# Editing a nanobody against a bacterial response regulator

The surface we examined combined helices, a strand and neighbouring loops, with hydrophobic side chains lying beside charged ones. It belonged to a DNA-binding response regulator from Methyloversatilis, and the binder covering it was a nanobody. All the complexes were modelled, so structures and binding outcomes alike were predictions rather than measurements.

The target: MEKGAHRTRRPLLLVIEPDFMVRRTIALVARDLDIADVHETSGSDAAASLLATASYDGVLVCIDDRGYALIEQLRSGRTLCSARTPLAVTMSSCGVEDVQRLRDLGIDHVLLRPFKVKAVLQALQMLSRARVDNAV

The starting nanobody: EVQLAESGGGLVEPGGSLRLSCAASGRIFSLLFMGWGRQAPGKQRELVATITSDGDTKYVDSVKGRFTISRDNAKNTVYLQMNSLKPEDTAVYYCNAVLLTVSSKLIDSWGQGTQVTVSS

Here is the predicted structure of the unmutated complex.
Amino acid sequence: MEKGAHRTRRPLLLVIEPDFMVRRTIALVARDLDIADVHETSGSDAAASLLATASYDGVLVCIDDRGYALIEQLRSGRTLCSARTPLAVTMSSCGVEDVQRLRDLGIDHVLLRPFKVKAVLQALQMLSRARVDNAV
Amino acid sequence: EVQLAESGGGLVEPGGSLRLSCAASGRIFSLLFMGWGRQAPGKQRELVATITSDGDTKYVDSVKGRFTISRDNAKNTVYLQMNSLKPEDTAVYYCNAVLLTVSSKLIDSWGQGTQVTVSS
């Protein structure tokens, strides 16, 4: 697998969003503003299959569609992504239990529905930040 | 840059009442909820009451019926009315605010705490 220390291409993000129009909008923001390449999927189950065969620089997870189970898989190192891969979440509401769960999973970027464009942009920028790689 | 200012702690006899208050100030984009936690000596901090921006409240079982959380809609201020206080309520009480910054970062902020002591 190619190392990311001296990337010459745009970051590759996985966007998991059941709502087609919202998913398309997020992907268009990323592409039109030259932030990242985006692979789109509509659900956490399909995303789990992709994560078994591909690595991403960041993942946007939909909590409302079994997103916590997917994040646990990512954080446990059971995918091709690093356990420290940047993650952000979308959700319809964020309660006390969600906050504790998100903190336990190392998630500190949250998009509440309905999303504002500025918030989407800033989440994508967080997910896309290149990491200095000390290897080869 | 969120500051939480607690007040209203003190010494009270069993069965007595106290009212805690907390004001949140600073750069707040979206306030998700506020609440109160407490930490008794030798124990972990526990969240005991929360109130959302819509006014929905939640309590742990040990304080239900005795504590009431409320907020001032004109301010980012939350109150905890504590009635029928018991020695086991003795703790440092911390104000909590959970918010989103303009960059969608989740901030879970806590105050410095105010001592509540219920004499036995």
């Amino acid at each position: 697998m190619e190392k990311g220390a001296h990337r010459t291409r745009r970051p590759l993000l996985l966007v998991i969003e059941p709502d087609f129009m919202v998913r398309r909008t997020i992907a268009l923001v990323a592409r039109d503003l030259d932030i990242a390449d985006v692979h789109e999927t509509s659900g956490s189950d399909a995303a789990a299959s992709l994560l078994a065969t591909a690595s991403y620089d960041g993942v946007l997870v939909c909590i409302d569609d079994r997103g916590y189970a997917l994040i646990e898989q990512l954080r446990s190192g059971r995918t091709l992504c690093s356990a420290r891969t940047p993650l952000a979440v979308t959700m319809s509401s964020c309660g006390v239990e969600d906050v504790q769960r998100l903190r336990d999973l190392g998630i500190d970027h949250v998009l509440l529905r309905p999303f504002k464009v500025k918030a989407v942009l800033q989440a994508l920028q967080m997910l896309s930040r290149a990491r200095v790689d000390n290897a080869v | 840059e969120v500051q939480l200012a607690e007040s209203g702690g003190g010494l009270v006899e069993p069965g007595g009442s106290l009212r805690l208050s907390c004001a949140a100030s600073g750069r707040i984009f979206s306030l998700l909820f506020m609440g109160w936690g407490r930490q008794a000596p030798g124990k972990q901090r526990e969240l005991v009451a929360t109130i959302t921006s819509d006014g929905d409240t939640k309590y742990v079982d040990s304080v239900k019926g005795r504590f009431t959380i409320s907020r001032d809609n004109a301010k980012n201020t939350v109150y905890l009315q504590m009635n029928s206080l018991k020695p086991e309520d003795t703790a440092v009480y911390y104000c909590n605010a959970v918010l989103l910054t303009v960059s969608s970062k989740l901030i879970d902020s806590w105050g410095q705490g105010t001592q509540v002591t219920v004499s036995s």

Numbering ran sequentially along each chain, without an antibody scheme. Each candidate was made from, and compared with, the best design so far, called the parent sequence.

## 1. L106F

We began in the binder's CDR3, where Leu106 rested against target Val99, Asp108 and Val110 and formed a backbone hydrogen bond with that aspartate. Compared with the parent sequence, L106F produced looser predicted binding. No reliable pose emerged; the aromatic ring was perhaps too bulky for this spot.

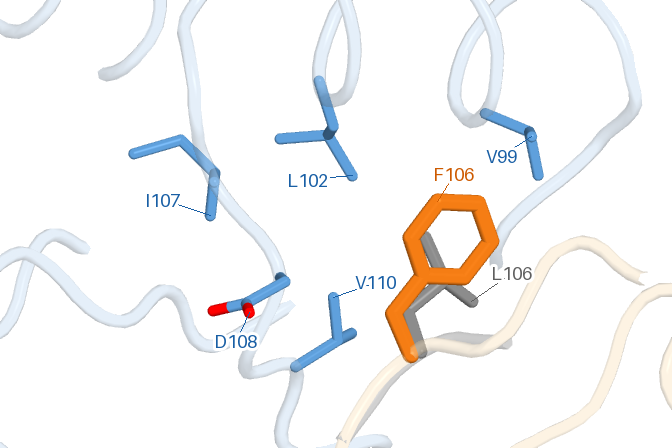
L106F near target Val99, Asp108 and Val110, with the old side chain gray, the new one orange and target residues blue. These views use one predicted model apiece and draw its polar contacts as dashes; the description keeps to bonds found in a majority of the models.

## 2. V98I

Binder Val98, also in CDR3, lay against Val99 on a target helix. The binder bearing V98I was predicted to engage the target less tightly than the parent sequence. Its placement was uncertain, possibly because even one extra carbon crowded this contact.

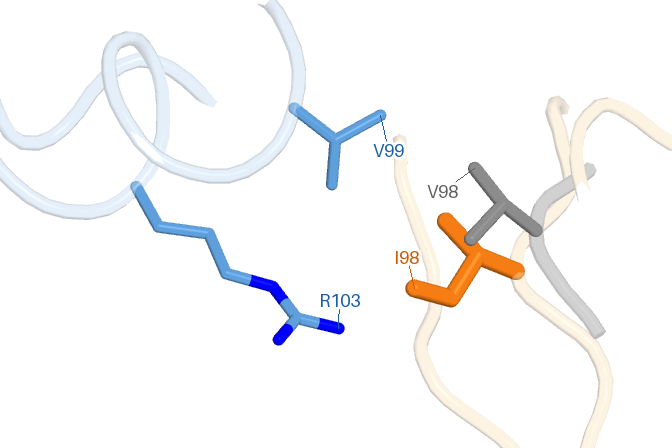
V98I beside target Val99 and Arg103.

## 3. S30D and F33Y

Next came a pair in CDR1. Binder Ser30 had no stable contact, while Phe33 covered target Gly95, Val96 and Val99. Predicted binding strength for this candidate seemed higher than for the parent sequence, and both edits were carried forward.

Tyr33 covered the same patch, and Asp30 grazed target Lys116. Elsewhere, target Val110 gained contact with binder Leu100 and lost it with Leu106. A weak charge attraction or the added hydroxyl might have helped, but neither edit was tested alone.

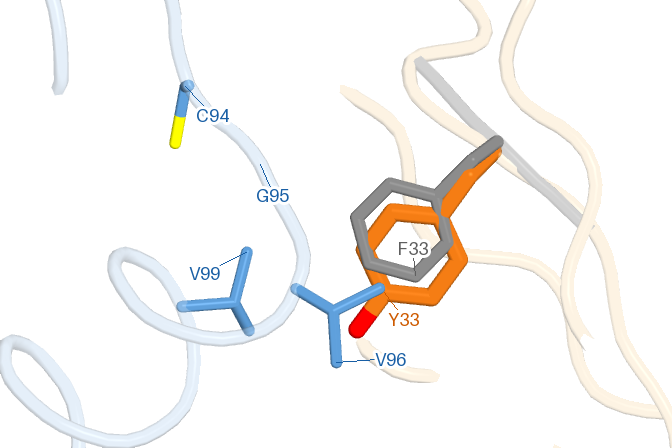
F33Y against target Gly95, Val96 and Val99.

## 4. S104G

In CDR3, binder Ser104 hydrogen-bonded backbone to backbone with target Val110 and also bonded to the backbone of Ala119. In the model, S104G behaved as an improved binder, and it became the parent sequence. The Val110 bond survived while the Ala119 bond disappeared. Glycine's small size and flexibility may have let the loop settle more comfortably against the target strand.

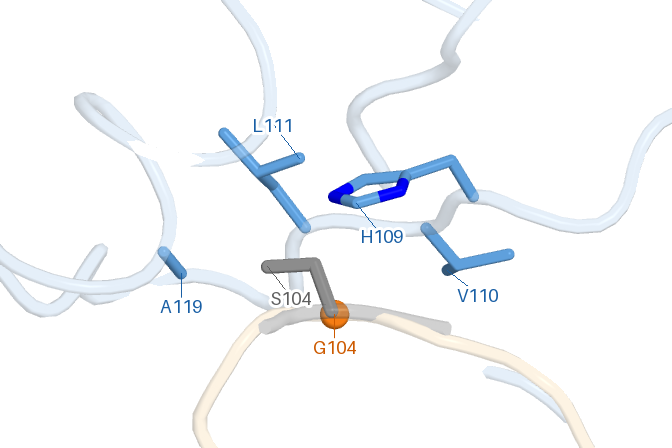
S104G near target His109, Val110 and Ala119.

## 5. K105R

Next door, binder Lys105 leaned on target Asp108 and formed a salt bridge with it. With K105R, predicted affinity fell. Arginine retained the salt bridge but lost the close packing, suggesting that shape mattered here alongside charge.

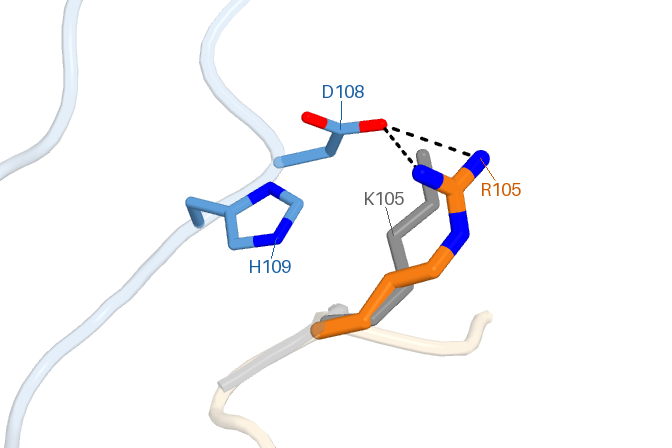
K105R beside target Asp108 and His109.

## 6. S103G

Binder Ser103, in CDR3, touched target Gln122 and made a backbone hydrogen bond to His109. According to the model, S103G left binding essentially unaffected, and the parent sequence stayed. Glycine kept the bond and gave up Gln122, so the serine side chain apparently contributed little.

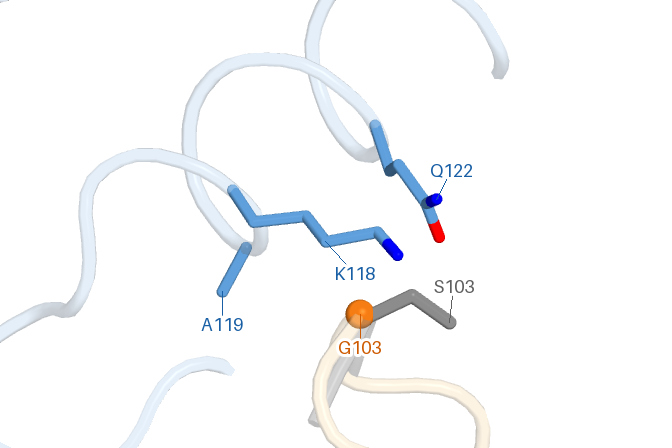
S103G near target Ala119 and Gln122.

## 7. G104I

We returned to binder Gly104, whose contact was the backbone bond with target Val110. Against the parent sequence, G104I gave looser predicted binding.

Yet isoleucine kept that bond and touched target His109, Val110, Leu111, Ala119, Gln122 and Ala123. Binder Phe29 also reached target Lys116 and Ala119, and Leu32 reached Leu112, while Ser103 lost Gln122. More contact did not mean a better design: a branched side chain wedged between strand and helix may have strained the loop.

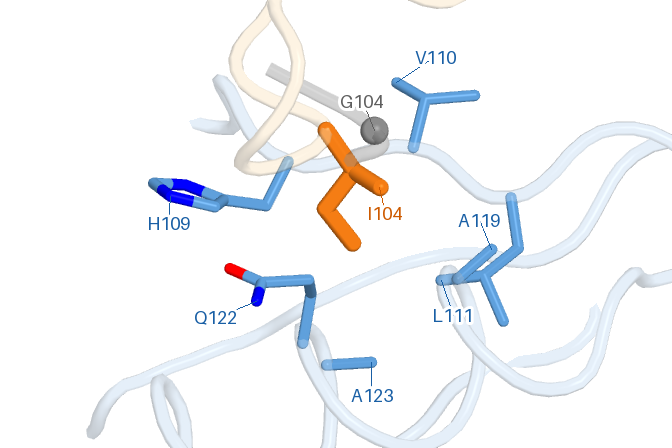
G104I among target Val110, Leu111, Ala119, Gln122 and Ala123.

## 8. V98L

This edit revisited binder Val98, the partner of target Val99. The binder bearing V98L was expected to engage the target far less tightly than the parent sequence. The model could not place it with confidence. Together with isoleucine, this suggested little room for anything larger than valine.

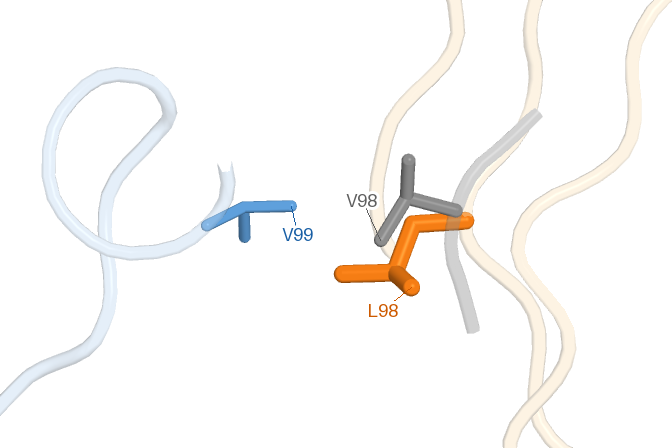
V98L beside target Val99, with the variant laid onto the earlier design's pose.

## 9. Y33L

Binder Tyr33 in CDR1 sat over target Val96 and Val99. Computed binding strength for Y33L seemed far lower than for the parent sequence. No dependable pose was found. Phenylalanine and tyrosine had both covered these valines, so a broad, flat ring was probably what the patch needed.

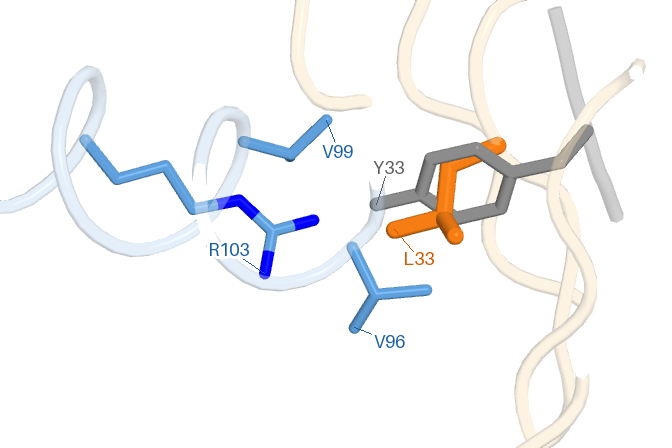
Y33L near target Val96, Val99 and Arg103.

## 10. K105Y and D108G

These edits replaced two charged CDR3 residues. Binder Lys105 formed a salt bridge with target Asp108, and the binder's own Asp108 formed one with target Arg103. In the model, the candidate behaved as a severely compromised binder. Its pose was unresolved. Removing both charge pairs was a plausible cause, though their shares could not be separated.

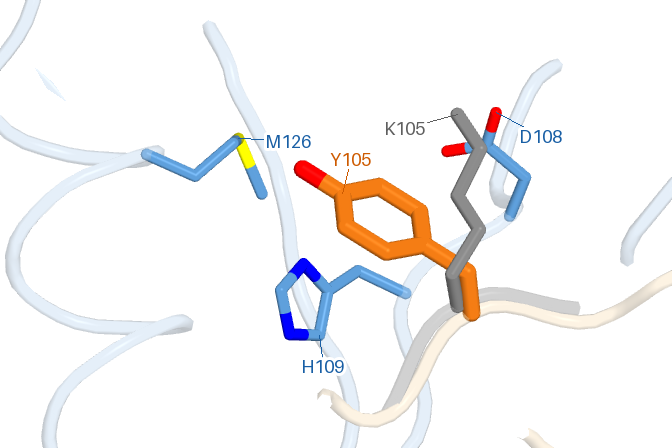
K105Y near target Asp108, His109 and Met126.

## 11. F29T

In the parent sequence, binder Phe29 of CDR1 had no lasting contact with the target. With F29T, predicted affinity rose, and the edit was kept. Threonine made no lasting contact either, so the contacts did not explain the gain; an indirect effect on loop shape was one possibility.

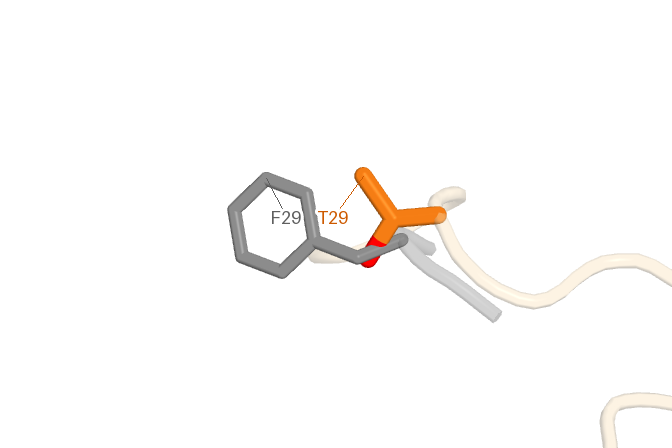
F29T, with no target residue close enough to be drawn.

## 12. T50Q

Over in CDR2, binder Thr50 nestled against target Val96. According to the model, T50Q greatly decreased binding. The complex had no trustworthy arrangement. Glutamine, longer and more polar, probably suited this hydrophobic contact poorly.

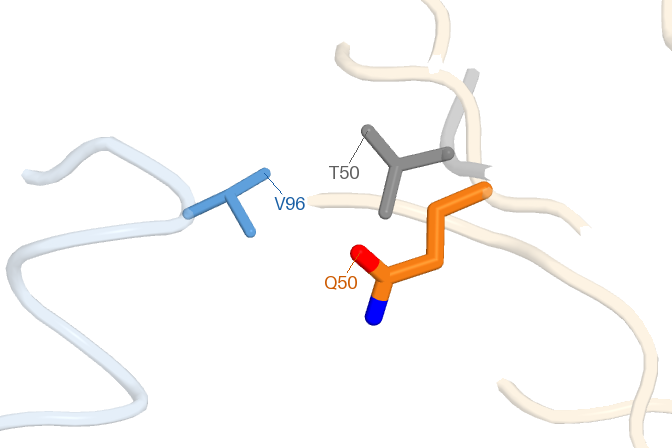
T50Q beside target Val96.

## 13. S103H and K105Y

Binder Ser103 contacted target His109 and Gln122, while Lys105 paired with target Asp108. Relative to the parent sequence, S103H with K105Y produced looser predicted binding.

His103 kept its predecessor's contacts and added target Lys118. Tyr105 lay against target His109 and Gln122, hydrogen-bonding to the latter. These additions may not have repaid the lost salt bridge, although the histidine could also have carried a cost.

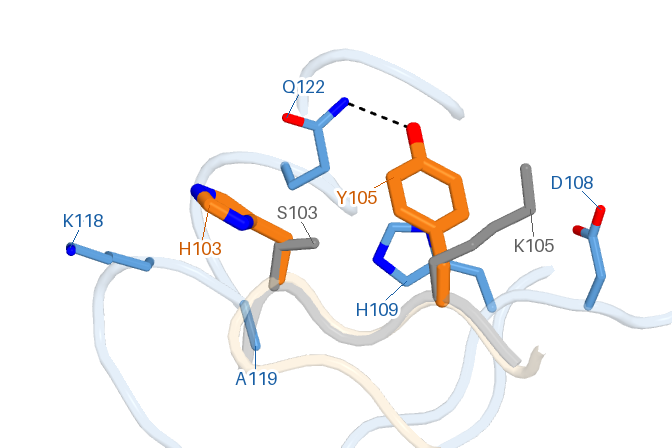
S103H and K105Y near target Asp108, His109, Lys118 and Gln122.

## 14. L32I and K105R

Binder Leu32 in CDR1 only brushed target Cys94 and Val99, whereas Lys105 held its salt bridge to target Asp108. The binder bearing both edits was predicted to engage the target about as tightly as the parent sequence, which was retained.

Ile32 made the same faint contacts, Arg105 merely skimmed the aspartate, and binder Leu106 lost target Val99. The contacts did not explain why this pair held level when K105R alone had fallen behind an earlier parent.

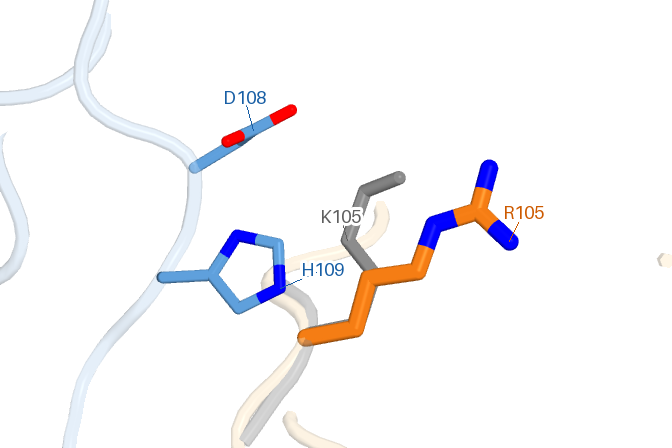
K105R near target Asp108 and His109.

## 15. L32I and S103G

Here the edits fell on binder Leu32, lightly touching target Cys94 and Val99, and Ser103, which met target His109 and Gln122. Predicted binding strength seemed lower than for the parent sequence.

Ile32 settled against Cys94, but Gly103 lost the backbone bond and only grazed target His109, Ala119 and Gln122. Binder Lys105 also stopped packing against target Asp108. CDR3 may have loosened, though neither edit could be blamed alone.

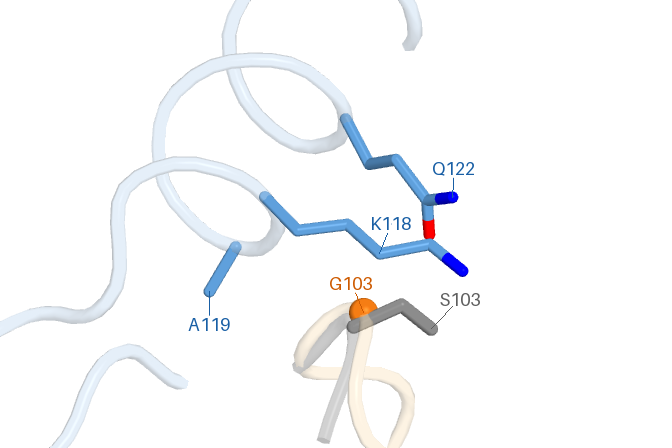
S103G near target Lys118, Ala119 and Gln122.

## What the target wanted

The best design was candidate 11, carrying F29T, S30D, F33Y and S104G. It was predicted to bind far better than the start, with a moderately confident interface.

Its sequence: EVQLAESGGGLVEPGGSLRLSCAASGRITDLLYMGWGRQAPGKQRELVATITSDGDTKYVDSVKGRFTISRDNAKNTVYLQMNSLKPEDTAVYYCNAVLLTVSGKLIDSWGQGTQVTVSS

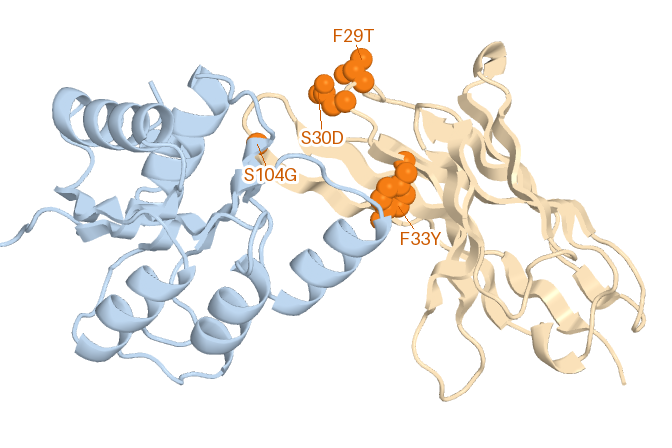
The final complex, with the target pale blue, the binder pale orange and side chains differing from the start as orange spheres.

Over target Val96 and Val99, the predictions favored an aromatic ring at binder position 33, flanked by compact Thr50 and Val98. Binder Leu100 and Leu106 extended the hydrophobic contact to target Val110 and Leu112, though Leu100 was never varied.

Along the target strand and the loop leading into it, they favored backbone hydrogen bonds from binder positions 103, 104 and 106, with glycine at 104. They also favored keeping the salt bridges from binder Lys105 to target Asp108 and from binder Asp108 to target Arg103, although the latter was never tested alone. Away from direct contact, threonine was preferred to phenylalanine at binder position 29.

The changes to avoid, on these predictions, were added bulk at binder positions 50, 98, 104 and 106, loss of the ring at 33, and giving up the charged pairs.